The target was a bacterial winged helix-turn-helix transcriptional regulator.

Target sequence: MKPFVRVMKALSDPSRVKIMKLLQRRQLCVCELTAGLGLAQPTVSKHLKILEEAGLVTSTKEGLWVNYRLADGESSPYAAALIGNLRHWLNDDPEIMRLYERLPHLNRETLCGK

Starting antibody Fv, with each chain numbered sequentially: VH: QVQLQESGPGLVKPSETLSLTCTVSGFSISYYNMHWVRQAPGKGLEWLGVISSSGHTEYNTPFTSRLTISVDTSKNQFSLKLSSVTAADTAVYYCARGDAAGLKHWGQGTLVTVSS VL: EIVLTQSPDFQSVTPKEKVTITCRASQSVGSNLHWYQQKPDQSPKLLIKHAKTLASGIPSRFSGSGSGTDFTLTINSLEAEDAATYYCQQDYSSPDTFGQGTKLEIK

Computed backbone of the complex, before any changes:
Amino acid sequence: MKPFVRVMKALSDPSRVKIMKLLQRRQLCVCELTAGLGLAQPTVSKHLKILEEAGLVTSTKEGLWVNYRLADGESSPYAAALIGNLRHWLNDDPEIMRLYERLPHLNRETLCGK
Amino acid sequence: QVQLQESGPGLVKPSETLSLTCTVSGFSISYYNMHWVRQAPGKGLEWLGVISSSGHTEYNTPFTSRLTISVDTSKNQFSLKLSSVTAADTAVYYCARGDAAGLKHWGQGTLVTVSS
Amino acid sequence: EIVLTQSPDFQSVTPKEKVTITCRASQSVGSNLHWYQQKPDQSPKLLIKHAKTLASGIPSRFSGSGSGTDFTLTINSLEAEDAATYYCQQDYSSPDTFGQGTKLEIK
């Protein structure tokens, strides 16, 4: 039961759901997510840690950048199921639609360089 | 060990319904999006559609009126039905498991010929 | 629907050479662009996911680059076993679509 609860608790936050929906479309660094969500960077970093520990996101280093993307779901069947279904859920939610309108304007070269 | 296997009739008459089943092993279908892709002889890959374990489906535009994808999680199977087939529906049909990014695991494919 | 156009359609190549295949999307797909290899009479095999990430078990001579609309698959020092057809695929928005394919033959 503990692995199931960990995944469900990780997604019981609107900001973490928004992070998942953004990463569904593109991998992003912390400052791009910060800009997209309008939250403080330490807050976004805490959300990413919670999602990563639940097996929902993963990161890779690219030079000085840490890029986040959706996990493959191989470490948790509960994470796999939620990642798969979230692809089809909430796409016409007004908050998610507004996030997707902002997504093309998130550019780490202009946001993360400063 | 993840495996997917397509099964069904290899020959279907024009105007009838093409029906295929994909049986999977090594994972539970209830956790993944499952896809159908086909390839006409000598041609490229054509995405047909996807079904989630909750029953949500999305179909490629030309097939929205003819294609049904369904899942039976208790049998670890999902299926394809394509109605009103013509010779243009002759192809190798693949089932595939969708991960978060791309189609990682594929069946071996089954050739379906539409001919009188 | 998002159309993916590959270039070239066909290329005859010499072993050990560098090969570049391009995929252009009719509109942005972010980094949700994946590459597949298909050998004759075989199922497609995932090579590259999310434009740049090698799939498990894929040799390091394969690499991917690009984002948005312009993507590239590179084979650095082609081997004979790389003779195959290569497809790009986007899963950014439904319907998922494939490029028309690029066939590589060994000269």

All structures and binding effects described here were predicted by computation, and none was measured.

The first variant made heavy-chain Ser52→Gln/light-chain Asn32→Gly in the starting design, the initial parent. Ser52 had hydrogen-bonded to target Asn85, while Asn32 had bonded to the backbone of target Gln24 and rested against Arg25. In silico, the pair lowered affinity sharply. No reliable pose emerged, leaving the cause unclear.

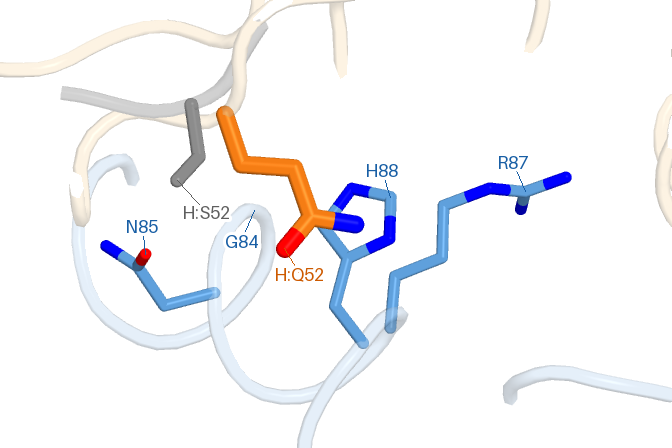
Heavy-chain Ser52→Gln is overlaid on the parent's pose, with the old side chain gray, the new one orange and target Gly84, Asn85, Arg87 and His88 blue. Dashes in these pictures mark polar contacts in a single prediction; only those that persist from model to model count as bonds in the text.

Heavy-chain Ser30→Lys/Tyr31→Ile replaced a serine without lasting contacts and a tyrosine that lay against target Pro77 and Tyr78 and shared a backbone hydrogen bond with Ala81. The modelled complex seemed far more loosely bound than the parent. It had no dependable geometry to show which edit was responsible.

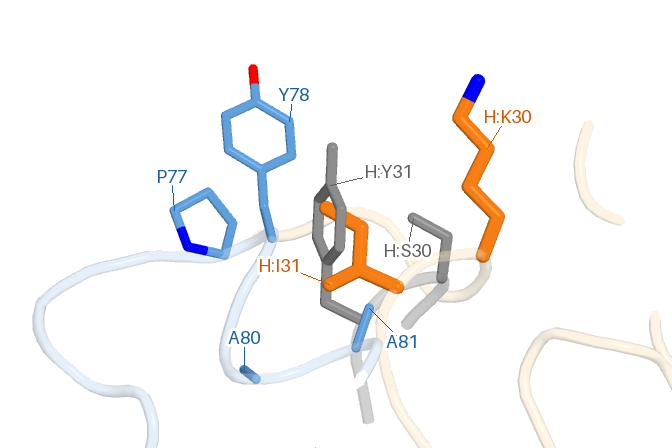
Heavy-chain Ser30→Lys/Tyr31→Ile is shown with target Pro77, Tyr78, Ala80 and Ala81.

Heavy-chain Lys104→Arg came with light-chain Ser31→Arg/Tyr92→Ile. The lysine had formed a salt bridge with target Glu74, the serine had bonded to the backbone of target Gln27, and the tyrosine had packed against and bonded to target Arg25. The prediction was a large loss in affinity relative to the parent. The binder could not be placed with confidence, so contacts offered no explanation.

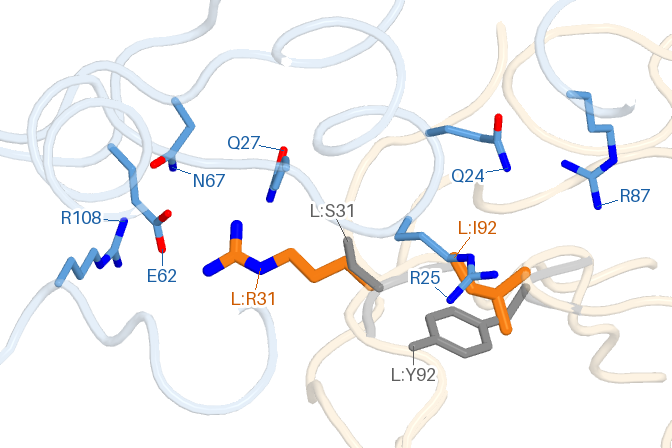
Light-chain Ser31→Arg/Tyr92→Ile is overlaid on the parent's pose near target Gln24, Arg25, Gln27 and Glu62.

Heavy-chain Tyr31→Phe/light-chain Asp91→Ala altered the ring on target Pro77 and Tyr78 and a residue whose backbone bonded to target Arg87. In silico, the edits raised affinity, and this variant became the parent. Phe31 kept the tyrosine's contacts, suggesting that the hydroxyl was dispensable, while Ala91 only grazed target Arg87. Neither observation accounted for the gain.

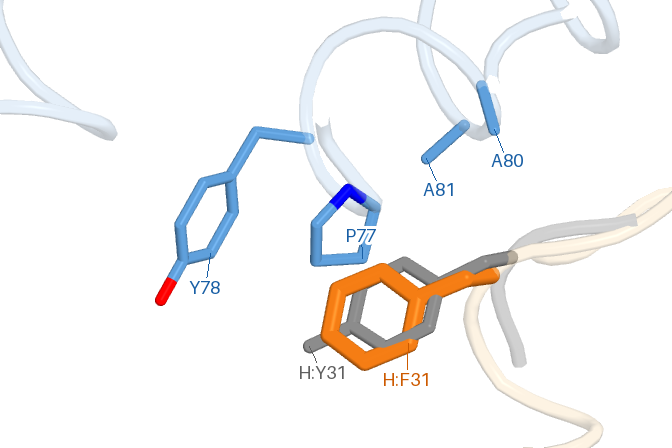
Heavy-chain Tyr31→Phe is shown with target Pro77, Tyr78, Ala80 and Ala81.

Heavy-chain Tyr32→Asp removed a ring that rested on target Ala80. The computed complex seemed much more loosely bound than the parent and had no trustworthy pose. A short, charged side chain was probably a poor cover for this nonpolar spot on the helix.

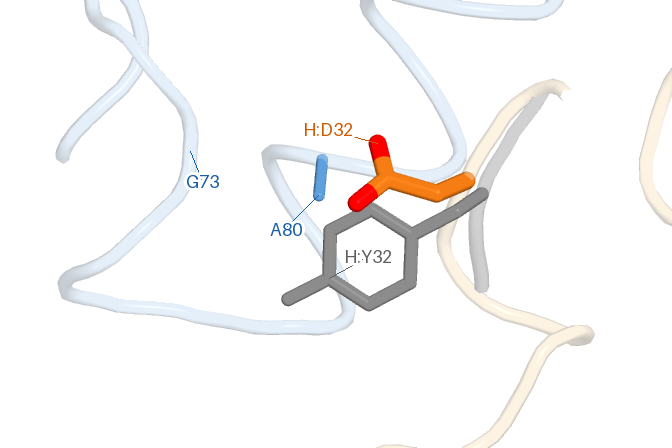
Heavy-chain Tyr32→Asp is overlaid on the parent's pose beside target Gly73 and Ala80.

Heavy-chain Phe31→Asp/Glu58→Leu was combined with the light-chain reversion Ala91→Asp. Phe31 had covered target Pro77 and Tyr78, Glu58 had bonded to and leaned on target His88, and Ala91 had brushed target Arg87. The binder was predicted to lose much of the parent's affinity. No clear pose was found, though charge on a nonpolar patch or loss of the histidine's partner could have contributed.

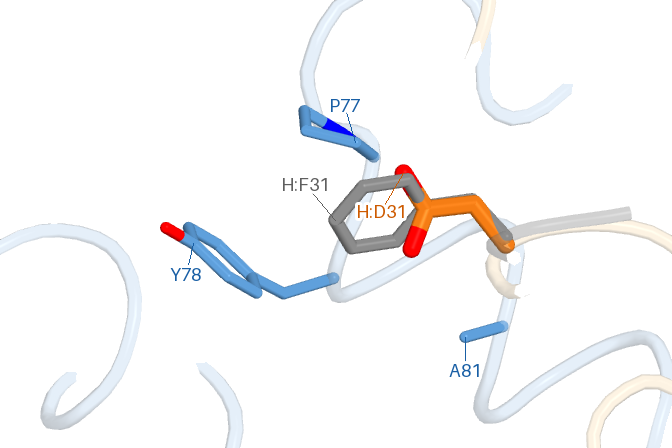
Heavy-chain Phe31→Asp is overlaid on the parent's pose beside target Pro77, Tyr78 and Ala81.

Heavy-chain Ser54→Leu/Ala101→Thr changed a serine hydrogen-bonded to target Asn85 and an alanine just reaching target Asp72. In silico, affinity rose, and both edits were carried forward. Leu54 settled against target Asn85 and Trp89, Thr101 lightly touched target Leu70 and Asp72, and heavy-chain Asp99 now met the like-charged target Asp72. Burying leucine against tryptophan plausibly helped, but the edits were not tested apart.

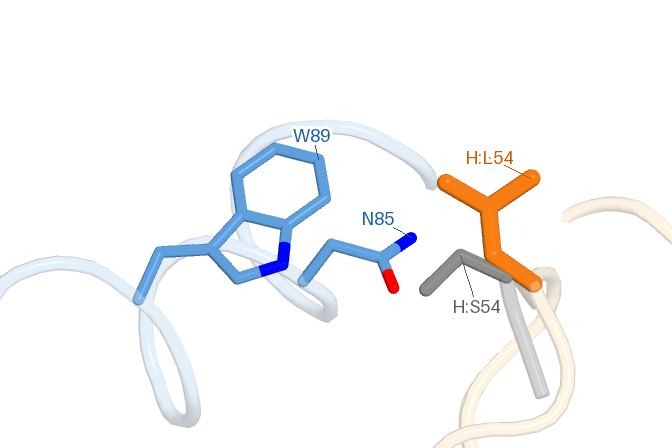
Heavy-chain Ser54→Leu is shown with target Asn85 and Trp89.

Heavy-chain Phe31→Asn/Ser53→Gly removed the ring on target Pro77 and Tyr78 and a hydroxyl bonded to target Asn85. The modelled complex seemed about as tightly bound as the parent, which was retained. Asn31 touched only target Pro77, and Gly53 made no lasting contact. New interactions of heavy-chain Asn33 with target His88 and light-chain Asn32 with target Arg25 may have compensated.

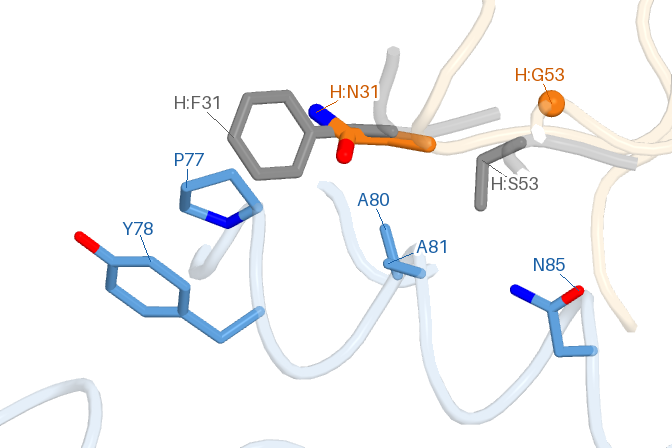
Heavy-chain Phe31→Asn/Ser53→Gly is shown with target Pro77, Tyr78, Ala81 and Asn85.

Heavy-chain Ser53→His came with light-chain Asn32→Gln/Tyr92→Asp. The old residues had hydrogen-bonded to the target at Asn85, the Gln24 backbone and Arg25, respectively. A large loss in affinity relative to the parent was predicted. Without a credible pose, disruption of those bonds remained only a possible cause.

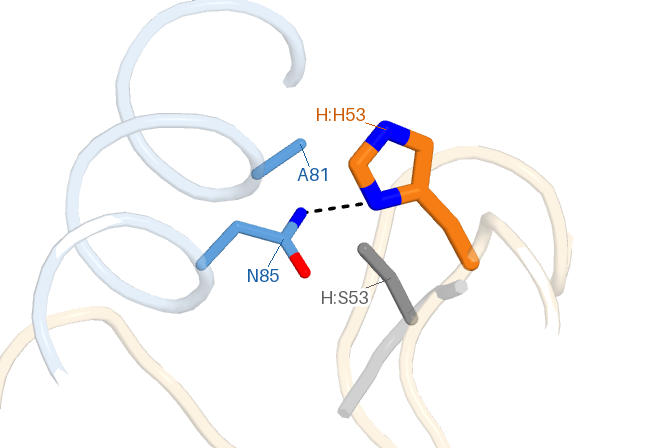
Heavy-chain Ser53→His is shown with target Ala81 and Asn85.

Heavy-chain Asn33→Glu replaced an amide that sat against target Gly84 and bonded to its backbone. In silico, the edit lowered affinity. Glu33 gained a salt bridge with target Arg87 and a hydrogen bond to His88, but the backbone bond disappeared, as did a bridge from heavy-chain Glu58 to the same arginine. The new charge may simply have displaced an existing partner while being costly to bury.

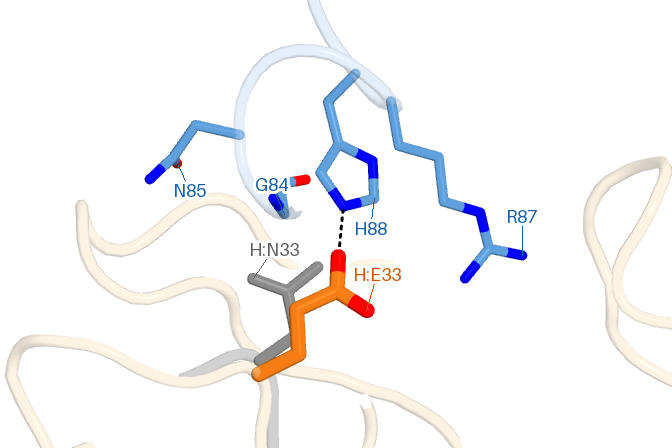
Heavy-chain Asn33→Glu is shown with target Gly84, Asn85, Arg87 and His88.

Light-chain Ser31→Lys/Tyr92→Ser changed a serine fitted along target Arg25, Arg26 and Gln27 and the tyrosine lying against that first arginine. The computed complex seemed more loosely bound than the parent. Lys31 touched target Gln27 and formed a salt bridge with Glu62, while Ser92 bonded to the backbone of target Arg25. These gains apparently did not repay the serine's lost backbone bonds and the lost ring packing.

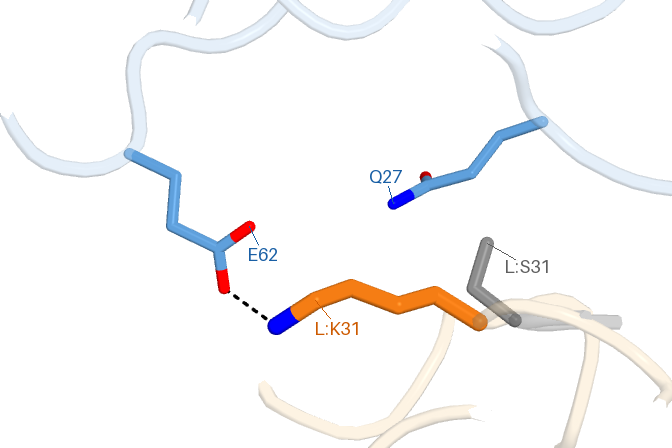
Light-chain Ser31→Lys is shown near target Gln27 and Glu62, with the parent overlaid on the variant's pose.

Heavy-chain Leu54→Tyr/light-chain Tyr92→Asn exchanged the leucine on target Asn85 and Trp89 and the tyrosine on target Arg25. The binder was predicted to fall far below the parent in affinity. Its placement was uncertain, so crowding at the tryptophan could not be distinguished from lost packing on the arginine.

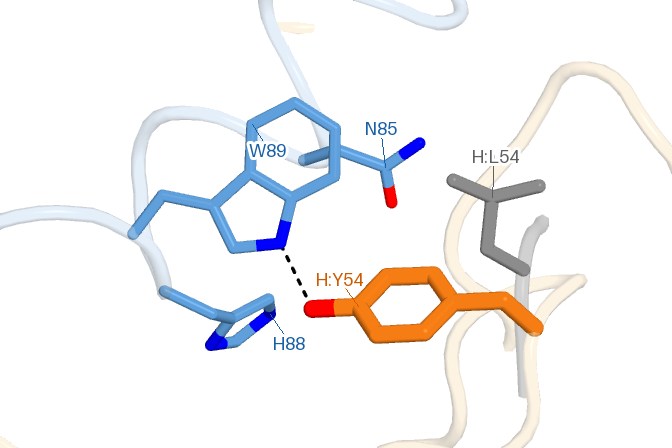
Heavy-chain Leu54→Tyr is shown with target Asn85, His88 and Trp89.

Heavy-chain Ser52→Thr added a methyl group to a residue hydrogen-bonded to target Asn85. In silico, this raised affinity, giving a new parent. Thr52 kept the bond and also packed against target His88, which likely explained the gain. Elsewhere, target Arg87 gained a bond to the light-chain Ala91 backbone and lost its bridge to heavy-chain Glu58.

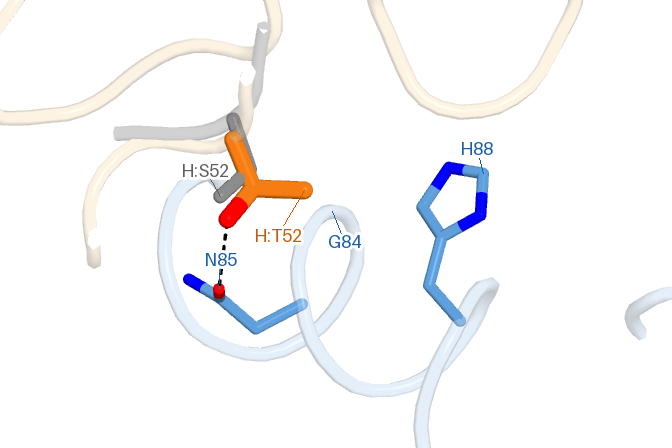
Heavy-chain Ser52→Thr is shown with target Gly84, Asn85 and His88.

Heavy-chain Asn33→Gln accompanied light-chain Gly30→Gln/Lys49→Gln. Asn33 had bonded to the backbone of target Gly84, Gly30 had skimmed target Arg25 and Arg26, and Lys49 had just reached target Asp72. The modelled complex seemed far more loosely bound than the parent. Gln30 engaged target Arg26 and Leu103, but Gln33 lost the backbone bond, Gln49 had no stable partner, and heavy-chain Lys104 lost its bridge to target Glu74. Those losses presumably outweighed the new contacts.

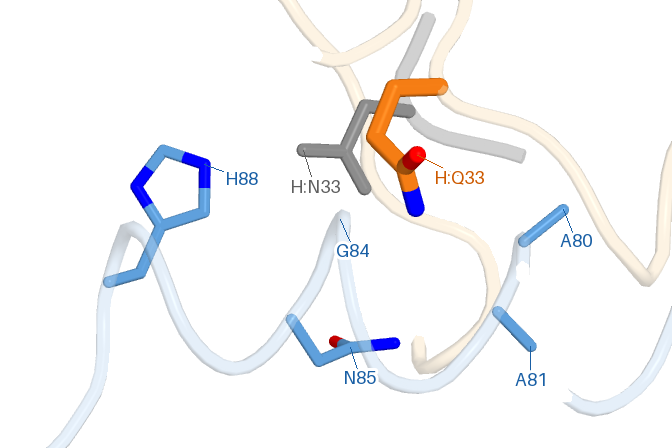
Heavy-chain Asn33→Gln is shown with target Ala80, Ala81, Gly84, Asn85 and His88.

Heavy-chain Asn33→Glu/Asp99→Asn/Ala100→Ile changed the amide bonded to target Gly84, an acid beside target Asp72 and Glu74, and an alanine on target Leu70. A gain in affinity over the parent was predicted, and all three edits were kept. Asn99 bonded to the backbone of target Asp72, Ile100 packed against target Gln24 and Arg87, and Glu33 only brushed target Gly84 and His88. Heavy-chain Thr101 settled onto target Leu70 and Asp72, although heavy-chain Thr52 lost its bond to target Asn85. Since Glu33 alone had been unfavorable earlier, charge relief and added packing were the likelier contributors.

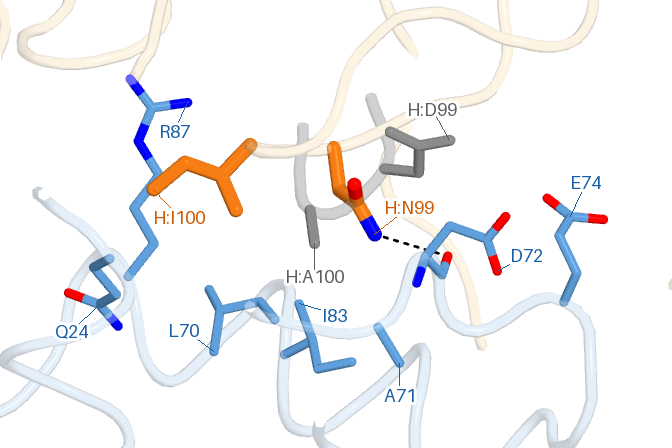
Heavy-chain Asp99→Asn/Ala100→Ile is shown with target Gln24, Leu70, Asp72, Glu74 and Arg87.

Heavy-chain Thr101→Asn/light-chain Thr53→Val replaced one threonine lying on target Leu70 and Asp72 and another on target Arg69. In silico, the pair lowered affinity. Val53 preserved its contact, while Asn101 traded packing for hydrogen bonds to target Asp72 and the backbones of Leu70 and Ala71. Those bonds may not have repaid the cost of stripping water from the amide.

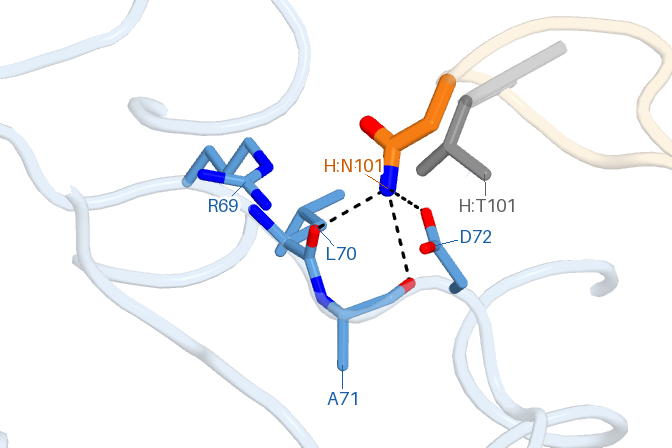
Heavy-chain Thr101→Asn is shown with target Arg69, Leu70, Ala71 and Asp72.

Heavy-chain Thr52→Ser/Ile100→Ser shrank a threonine now only grazing target Asn85 and His88 and the isoleucine on target Gln24 and Arg87. The computed complex seemed more loosely bound than the parent. Ser52 recovered the bond to target Asn85, but Ser100 made only faint contact, and heavy-chain Asn99 and Thr101 lost interactions with target Asp72. The isoleucine's bulk had probably helped seat the loop.

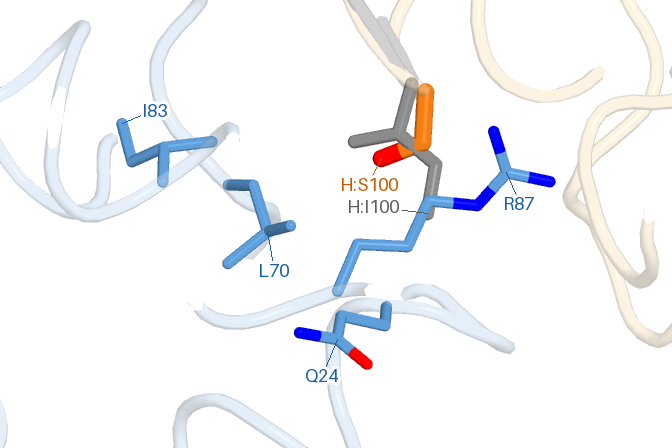
Heavy-chain Ile100→Ser is shown with target Gln24, Leu70, Ile83 and Arg87.

Light-chain Ser31→Thr/Ala91→Gly altered the serine running along target Arg25 to Gln27 and an alanine whose backbone bonded to target Arg87. The prediction was a large loss in affinity relative to the parent. Gly91 kept its bond, and Thr31 lost only the backbone bond to target Arg25. Branching or added flexibility may have unsettled the loops, but the contacts did not explain so large a drop.

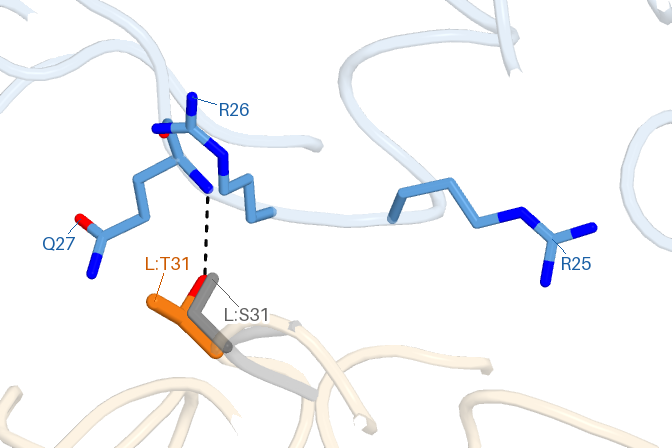
Light-chain Ser31→Thr is shown with target Arg25, Arg26 and Gln27.

The best design carried heavy-chain Tyr31→Phe/Asn33→Glu/Ser52→Thr/Ser54→Leu/Asp99→Asn/Ala100→Ile/Ala101→Thr and light-chain Asp91→Ala. It was predicted to bind far better than the start, with a confidently modelled interface.

Final sequence: VH: QVQLQESGPGLVKPSETLSLTCTVSGFSISFYEMHWVRQAPGKGLEWLGVITSLGHTEYNTPFTSRLTISVDTSKNQFSLKLSSVTAADTAVYYCARGNITGLKHWGQGTLVTVSS VL: EIVLTQSPDFQSVTPKEKVTITCRASQSVGSNLHWYQQKPDQSPKLLIKHAKTLASGIPSRFSGSGSGTDFTLTINSLEAEDAATYYCQQAYSSPDTFGQGTKLEIK

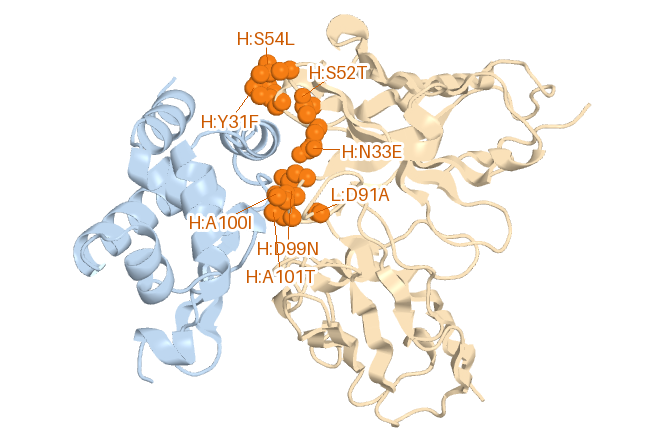
The final complex is shown with the target pale blue, the binder pale orange and side chains that differ from the start as orange spheres.

Along the target surface from Pro77 to Trp89, the predictions favored nonpolar cover from heavy-chain Phe31, Tyr32 and Leu54, although asparagine at 31 was tolerated alongside Gly53. Heavy-chain Ser53 and Glu58 supplied hydrogen bonds to target Asn85 and His88, and threonine was preferred to serine at heavy-chain 52. Near the target's acidic Asp72 and Glu74, they favored a heavy-chain loop with a neutral amide at 99, a bulky aliphatic residue at 100 and threonine at 101, flanked by basic Arg97 and Lys104.

On the light chain, the predictions favored keeping small, polar Ser31 and Asn32 and aromatic Tyr92 against target Gln24 to Gln27. Every variant that changed them fared worse, though always with other edits present. Light-chain Lys49, Lys52 and Asp96 complemented target Asp72, Glu62 and Arg87. The predictions argued against aspartate in place of the rings at heavy-chain 32 and possibly 31, and against giving up close packing or backbone hydrogen bonds merely to add a salt bridge or polar contact.